Interviewer: The target is phosphoinositide phospholipase C from Strongyloidea, possibly a single domain: MDMKKPFSKYFIASSHRTYLVEDQHGPASADGLANALKQNCRLIELDLWDPNELQGEKEPMVQGGPLSNNKLPLSNALQTISELAFEQTRFPLILHLSAQCSFEWQRVASKLIITHLGTKLYLPSADDINWNDGKTTPTPSDFQLKILIMV

The starting design is a 93-residue minibinder: GYLLVNNVEPIPGDSLRYFLTVRIFKPDGSKKYPGFFGFKNIVSISTEVKAKTPEEIREALRELIKKALKESGEDFDEEDFDSDDIEFLPALN

Predicted structure:
Amino acid sequence: MDMKKPFSKYFIASSHRTYLVEDQHGPASADGLANALKQNCRLIELDLWDPNELQGEKEPMVQGGPLSNNKLPLSNALQTISELAFEQTRFPLILHLSAQCSFEWQRVASKLIITHLGTKLYLPSADDINWNDGKTTPTPSDFQLKILIMV
Amino acid sequence: GYLLVNNVEPIPGDSLRYFLTVRIFKPDGSKKYPGFFGFKNIVSISTEVKAKTPEEIREALRELIKKALKESGEDFDEEDFDSDDIEFLPALN
């Protein structure tokens, strides 16, 4: 696969909510997310909500809405992503986070992201790419085997 | 620089209709988490298209990309976005 064209020259598959199983009780399975990654989905949207601490939840939850019964602990989603993101392709994976949780829980989410994604996590740096120069055109090859966090 | 990302999601129940989205990202300069290691969405434009051929999708993408870049205020060369060389990574081909 040639990943050396500008990023705009690649039309990618995305997944939002379709990886959650409706109407389940208890912790949701990551199977839908795993299936999307195995089909080389390269953009995944995670909607992050506060844990329901009265129900014993202790971390941000991935779910389709405030009253959704189908929700997945963020750590489980991140573990699945870490295991499967590059099983079939080197093309970068984009995680778009929609933070519907408090700033305090966003800090917990950030720690979980660092812990679970480790060296797969791309950290923006002025030395790598001049983001202030409008003529610099990053390519997917610049981010091979990296996961980009979008907010 | 910036990242411009094109993505597609089929519309359930209609094999000829698609949601196309163009997003433009830059590093998030905020001191909030995850802003220290993340990118901020500067522009997001979506449209629904009905298309029978990949060429019709490419044409819609070209116009959507041009609109997104104008909205972002970023410098761009319209010739760089010739849709004929867009590579489809999804199983639309």
């Amino acid at each position: 696969m040639d990943m050396k064209k500008p990023f705009s020259k690649y039309f990618i598959a995305s997944s939002h909510r379709t990886y959650l199983v409706e109407d389940q009780h208890g912790p949701a399975s990551a199977d839908g997310l795993a299936n999307a990654l195995k089909q080389n989905c390269r953009l995944i949207e995670l909607d992050l909500w506060d844990p329901n601490e009265l129900q014993g939840e202790k971390e941000p939850m991935v779910q389709g809405g405030p009253l959704s019964n189908n929700k997945l602990p963020l750590s489980n989603a991140l573990q699945t992503i870490s295991e499967l993101a590059f099983e079939q392709t080197r093309f970068p994976l984009i995680l778009h986070l929609s933070a519907q949780c408090s700033f305090e829980w966003q800090r917990v989410a950030s720690k979980l992201i660092i812990t679970h994604l480790g060296t797969k996590l791309y950290l923006p740096s002025a030395d790598d790419i001049n983001w202030n120069d409008g003529k610099t055109t990053p390519t997917p090859s610049d981010f091979q085997l990296k996961i980009l966090i979008m907010v | 620089g910036y990242l411009l990302v094109n993505n597609v999601e089929p519309i359930p129940g209609d094999s000829l209709r698609y949601f196309l989205t163009v997003r433009i990202f830059k590093p998030d300069g905020s001191k909030k988490y995850p802003g220290f290691f993340g990118f901020k969405n500067i522009v997001s434009i979506s449209t629904e298209v009905k298309a029978k051929t990949p060429e019709e999708i490419r044409e819609a993408l070209r116009e959507l990309i041009k609109k997104a870049l104008k909205e972002s205020g970023e410098d761009f060369d319209e010739e760089d976005f010739d849709s004929d060389d867009i590579e489809f990574l999804p199983a639309l081909n």

Where do they meet?

Designer: Binder strands 1 and 4 form backbone hydrogen bonds along the target's S8 to I12, while strand 3 pairs with the target's I149 and V151. Nonpolar side chains cover the target's F11, W131 and M150. Every structure here is modelled, and every binding verdict is a prediction from those models. We compare each variant with the reference, the best design so far.

Interviewer: Binder loop residue G35 has no steady contact. Is G35L predicted to outperform the start?

Designer: Yes, it outperforms it and becomes the reference. Leucine rests against the target's helical S110 and I114, probably covering nonpolar surface that glycine cannot reach. The pose also shifts, so other contacts may contribute.

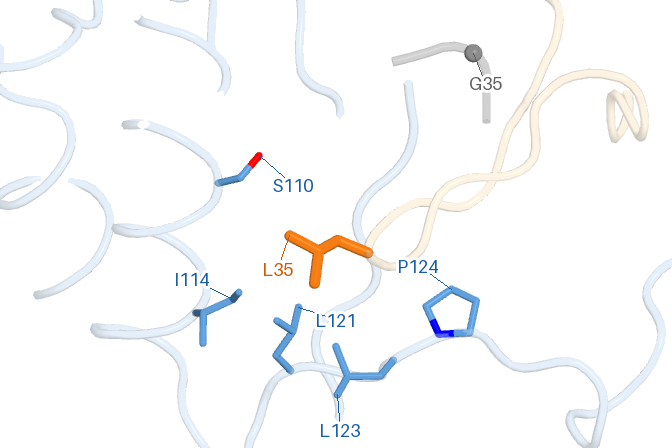
G35L near target S110 and I114, with the old binder laid onto the new pose, the old side chain gray, the new one orange and target residues blue. Only one of the repeated predictions is pictured each time, with dashes for its possible hydrogen bonds; only those that persist from model to model count as bonds in the text.

Interviewer: Next come G1V and L3M. G1 grazes target W131, while L3 in strand 1 lies against target F7, I94, W131 and M150. Is the prediction gain, loss or neutral?

Designer: Loss. V1 picks up target W131, but M3 lets go of it. Flexible methionine may fit less snugly than a branched side chain, though either swap could be responsible.

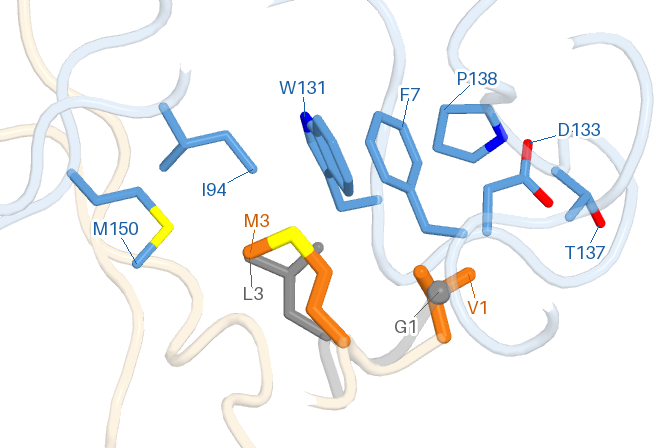
L3M and G1V near target F7, I94, W131 and M150.

Interviewer: F39 in strand 3 touches target W131 and M150 and bonds to V151's backbone. Helical L61 touches target F11. Any predicted penalty from F39L with L61M?

Designer: Yes, a large one, and the model cannot place the binder reliably. Losing the aromatic ring may matter, but there are no trustworthy contacts to check.

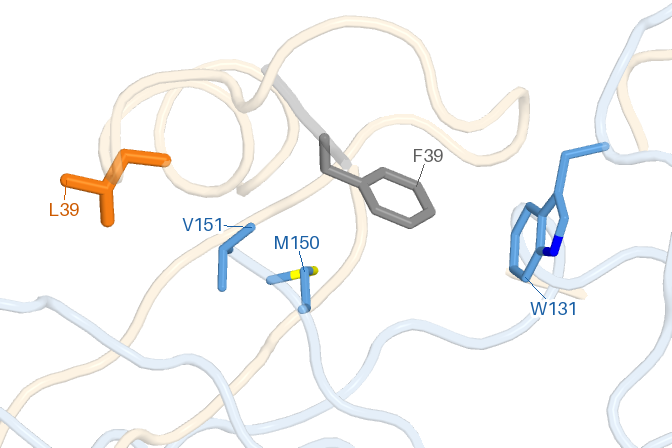
F39L near target W131, M150 and V151, with the variant laid onto the earlier pose.

Interviewer: E9 in strand 1 has no stable partner, and loop residue I86 rests on target K9 and F11. Does E9D with I86E tighten or loosen the modelled complex?

Designer: It loosens it greatly, again leaving the pose uncertain. A charge against target F11's ring could be costly, even with a lysine nearby, but the swaps aren't separated.

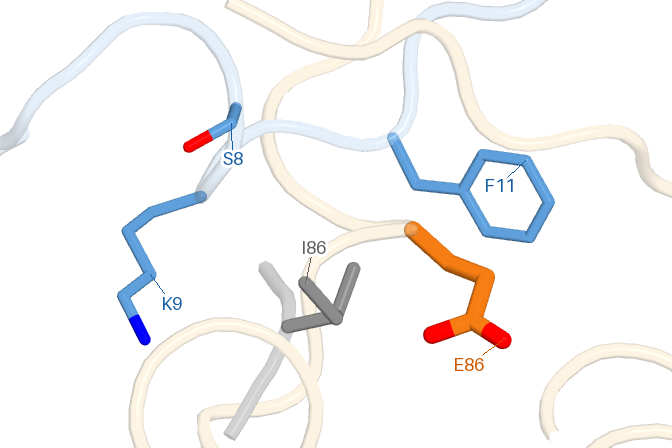
I86E near target S8, K9 and F11, with the variant laid onto the earlier pose.

Interviewer: F37 in strand 3 contacts target Y122, P124, W131 and L148, and bonds to the backbone of I149 and V151. Its neighbor F39 covers target W131 and M150. Would you expect F37L with F39W to bind more strongly or weakly?

Designer: More weakly, by prediction. L37 keeps only target P124 and the V151 bond, while W39 keeps its packing but loses its backbone bond. Both the aromatic cluster and the strand pairing seem to suffer.

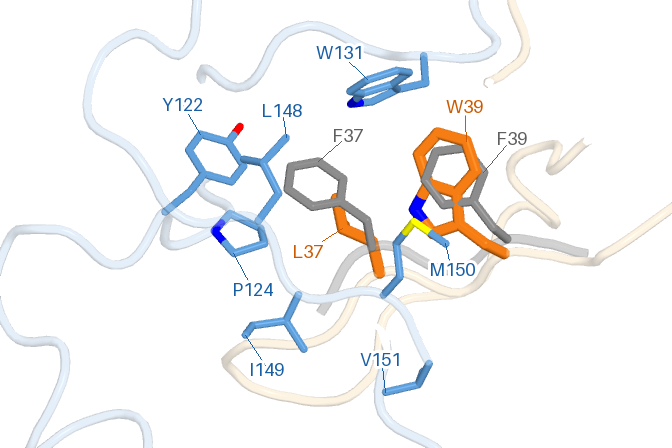
F37L and F39W near target Y122, P124, W131 and M150.

Interviewer: Loop residue P34 just brushes target L123 and P124. Does P34V with F37I, replacing that same well-packed ring, cost any predicted binding?

Designer: Yes, a great deal, and no dependable pose emerges. Both variants lacking F37 fare worse, suggesting its ring matters, although each carries another swap.

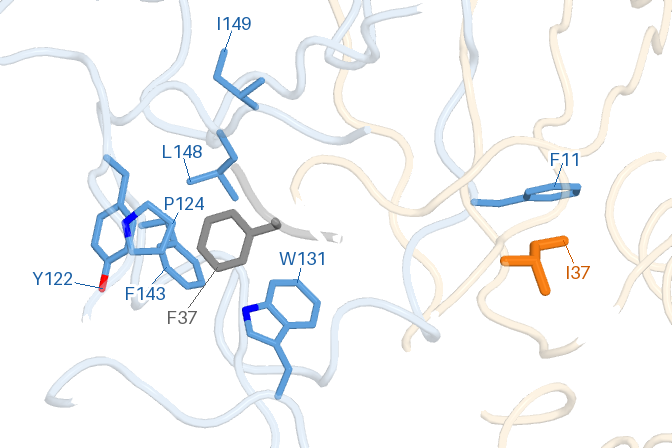
F37I near target Y122, P124, W131 and L148, with the variant laid onto the earlier pose.

Interviewer: L3 sits against target F7, I94, W131 and M150. L89 in strand 4 touches target M1, R42 and F91 and bonds to the backbone of F11 and A13. Does L3I with L89V beat the reference in the model?

Designer: It does, and both swaps carry forward. I3 retains target I94 and W131, while V89 trades target R42 for Y10 and keeps its backbone bonds. Both new residues branch at the beta carbon, which favors strands and may explain a gain without extra packing.

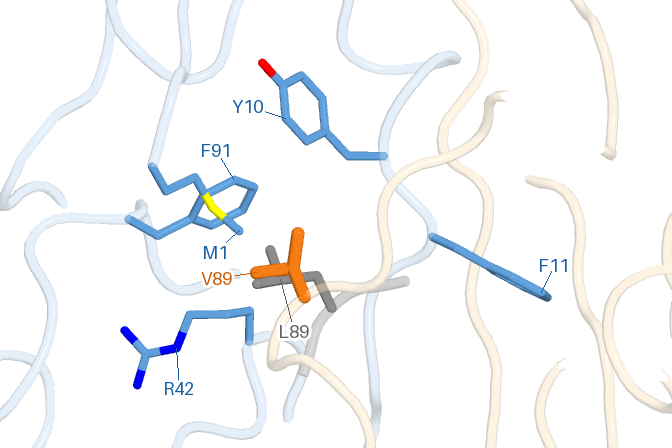
L89V near target M1, Y10, F11, R42 and F91.

Interviewer: E9 still has no steady contact. How would you label the prediction for E9N?

Designer: Neutral, so the reference stays. Asparagine only skims target T18, suggesting that the charge here matters little.

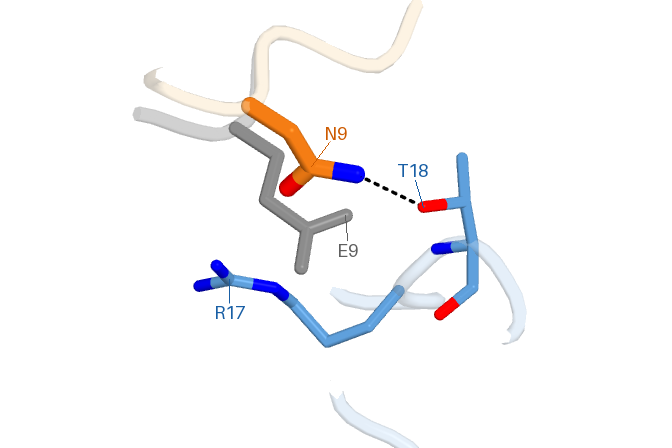
E9N near target R17 and T18.

Interviewer: G29, in a loop, lightly touches target N132. Does the model penalize G29P?

Designer: Heavily. Proline merely grazes target A126, but the pose shifts and binder Y2 loses its backbone bond to target S8. Proline's restricted backbone may reshape a loop that glycine accommodates.

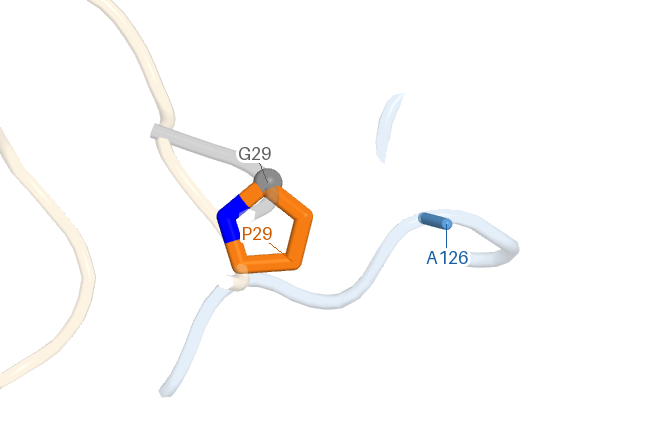
G29P near target A126, with the old binder laid onto the new pose.

Interviewer: Loop residue Y33 leans on target V151, and helical I65 on target F11. Is the modelled complex tighter or looser with Y33S and I65L?

Designer: Tighter, and this becomes the reference. S33 hardly reaches target P124, and L65 still meets target F11. Binder L35 regains target S110, and I86 adds target K9 and Y10. Less loop bulk or leucine's preference for helices might help the binder settle.

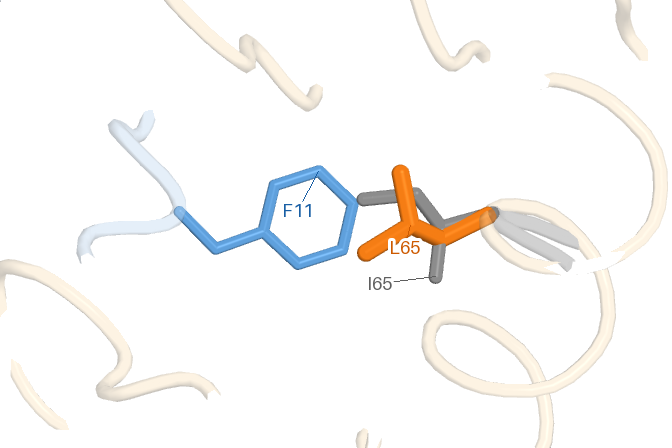
I65L beside target F11.

Interviewer: R23 in strand 2 forms a salt bridge with target E45, and L65 touches target F11. Is R23Y with L65F predicted to be stronger or weaker?

Designer: Much weaker. Y23 contacts target L43 and H96 and hydrogen-bonds to E45, but the charge pair is gone. F65 moves to target S8 as the pose shifts. Either the lost salt bridge or the added bulk could be responsible.

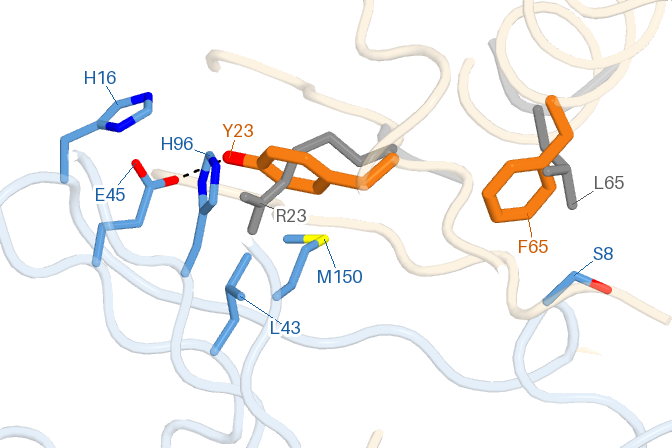
R23Y and L65F near target S8, L43, E45 and H96, with the old binder laid onto the new pose.

Interviewer: N6 in strand 1 touches target F11 and bonds through its backbone to I12 and S14. Loop residue K32 skims target S125, A126 and N132. Any computed cost to N6Y with K32S?

Designer: No, predicted binding holds, and the reference stays. Y6 keeps the backbone bonds and adds packing on target I12 and A13, while S32 bonds to target I129's backbone. Small losses elsewhere may offset these additions.

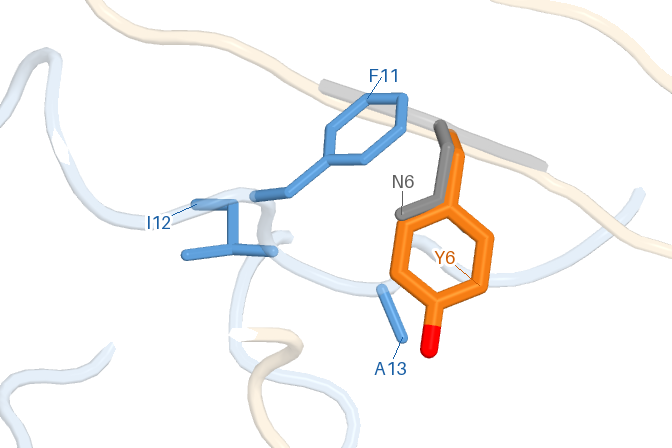
N6Y near target F11, I12 and A13.

Interviewer: I86 lies against target K9, Y10 and F11, and V89 against target M1, Y10 and F91. Should I86Y with V89L outperform the reference?

Designer: No, it is predicted to underperform badly. L89 keeps valine's partners, while Y86 trades target Y10 for S8 and the pose shifts. Tyrosine may be too bulky there, though its effect isn't isolated.

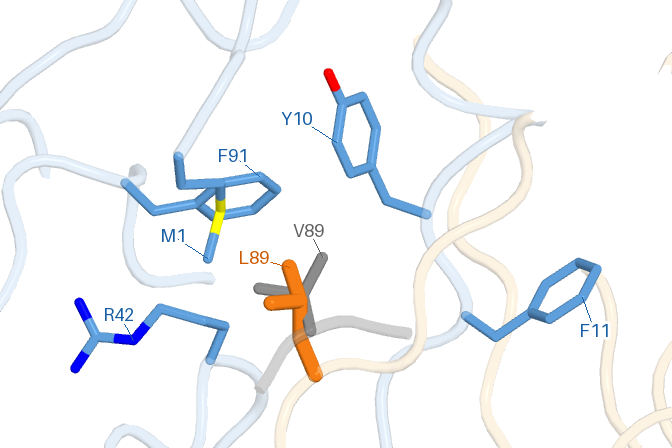
V89L near target M1, Y10, F11 and F91.

Interviewer: V5 in strand 1 contacts target S14 and L43. Does the model call V5K a gain, a loss or neutral?

Designer: A large loss, despite a new salt bridge to target E45 and a hydrogen bond to target H96. Binder I3 loses target I94. Stripping water from a lysine in this partly nonpolar spot may cost more than those bonds repay.

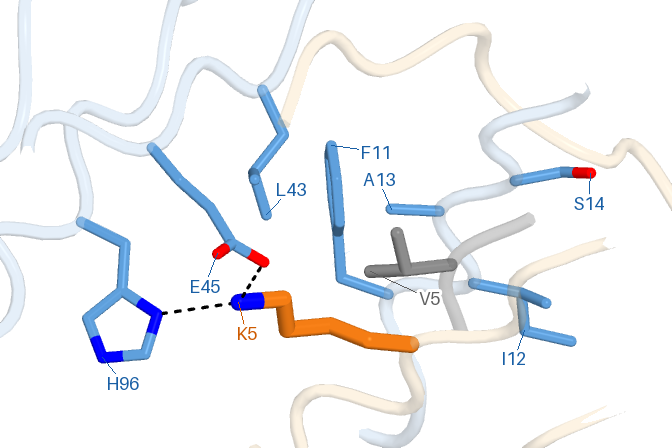
V5K near target S14, L43, E45 and H96.

Interviewer: L4 in strand 1 covers target F11 and bonds to I12's backbone, while S33 grazes target P124. Is a penalty expected for L4G with S33Q?

Designer: Yes, a large one. G4 keeps the backbone bond but loses target F11, and Q33 finds no steady partner. Glycine probably removes useful packing and makes the strand floppier, although glutamine could contribute.

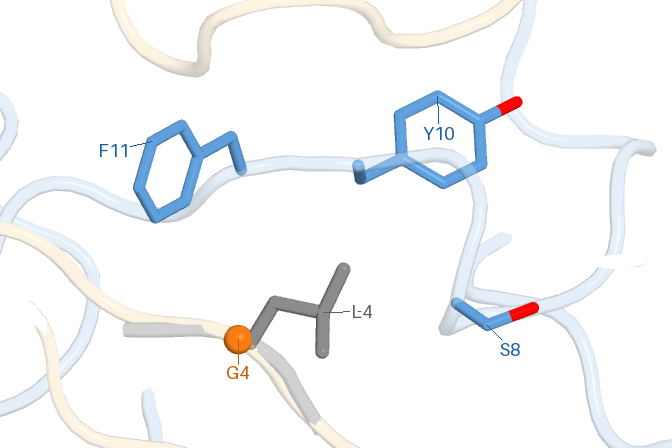
L4G near target S8, Y10 and F11.

Interviewer: F25 in strand 2 rests on target H96 and M150. V89 pairs with the backbone of target F11 and A13, beside M1, Y10 and F91. Does F25M with V89M tighten or loosen the model?

Designer: It loosens it greatly, and the pose shifts. M25 loses target H96, and M89 loses target Y10 and its backbone bonds. Flexible methionines may hold these strands in place less well.

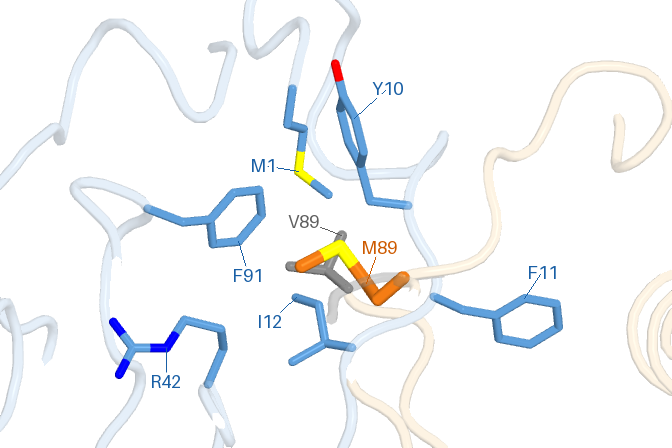
V89M near target M1, Y10, F11 and F91.

Interviewer: V22 in strand 2 touches target F11, and F39 still meets target W131, M150 and V151. Stronger or weaker predicted binding with V22I and F39N?

Designer: Weaker. I22 keeps target F11, but N39 retains only target M150. A small polar side chain likely suits this nonpolar patch poorly, though V22I may share the cost.

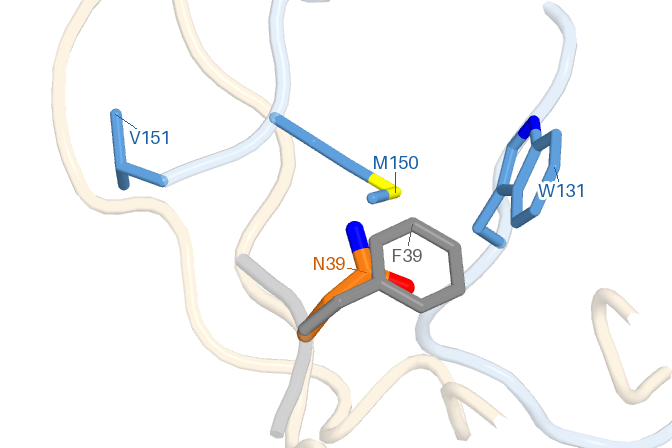
F39N near target W131, M150 and V151.

Interviewer: K32 has only glancing contact with target S125, A126 and N132. Does K32N cost anything in the model?

Designer: Yes, a lot. Asparagine barely reaches target F103, the pose shifts, and binder Y2 and I3 lose target S8 and I94. The contacts at position 32 don't explain this, especially as the variant with serine there holds level.

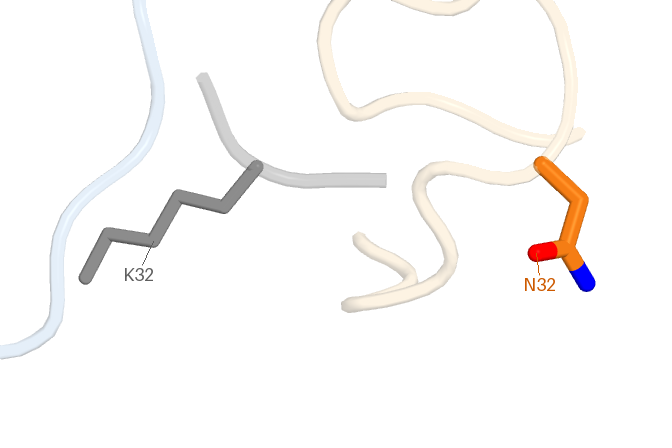
K32N, with the old binder laid onto the new pose and no target residue close enough to draw.

Interviewer: Which design comes out best?

Designer: The one carrying L3I, Y33S, G35L, I65L and L89V. It is predicted to bind far better than the start, with a confidently modelled interface: GYILVNNVEPIPGDSLRYFLTVRIFKPDGSKKSPLFFGFKNIVSISTEVKAKTPEEIREALRELLKKALKESGEDFDEEDFDSDDIEFVPALN

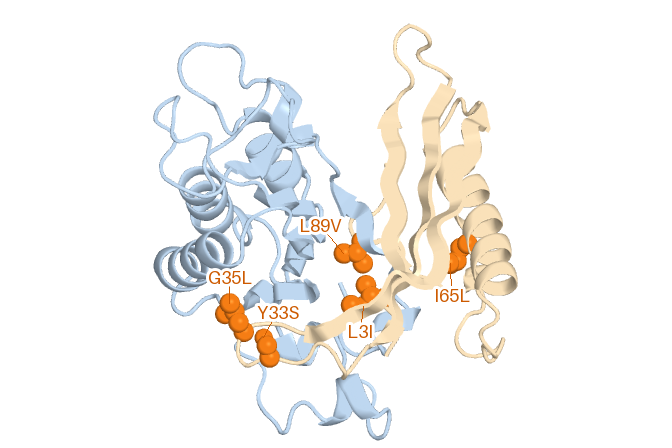
The final complex, with the target pale blue, the binder pale orange and side chains that differ from the start as orange spheres.

Interviewer: What does this target want from a binder?

Designer: The predictions favor backbone pairing along the target's S8 to S14 and at I149 and V151, supported by nonpolar packing. On the binder, they favor beta-branched residues at 3, 5 and 89, and aliphatic side chains at 4, 65 and 86 around target F11. They also favor leucine at 35 against the target's helix, phenylalanines at 25, 37 and 39 over the surface around target W131 and M150, and arginine at 23 opposite target E45. Many of these preferences come from paired swaps, so they remain tentative.

The clearest things to avoid are lysine at 5, proline at 29 and asparagine at 32. Glycine at 4, charge at 86 and aromatic bulk at 65 or 86 also look unfavorable. Extra contacts alone don't ensure better predicted binding, and even a loop residue that hardly meets the target can change the whole pose.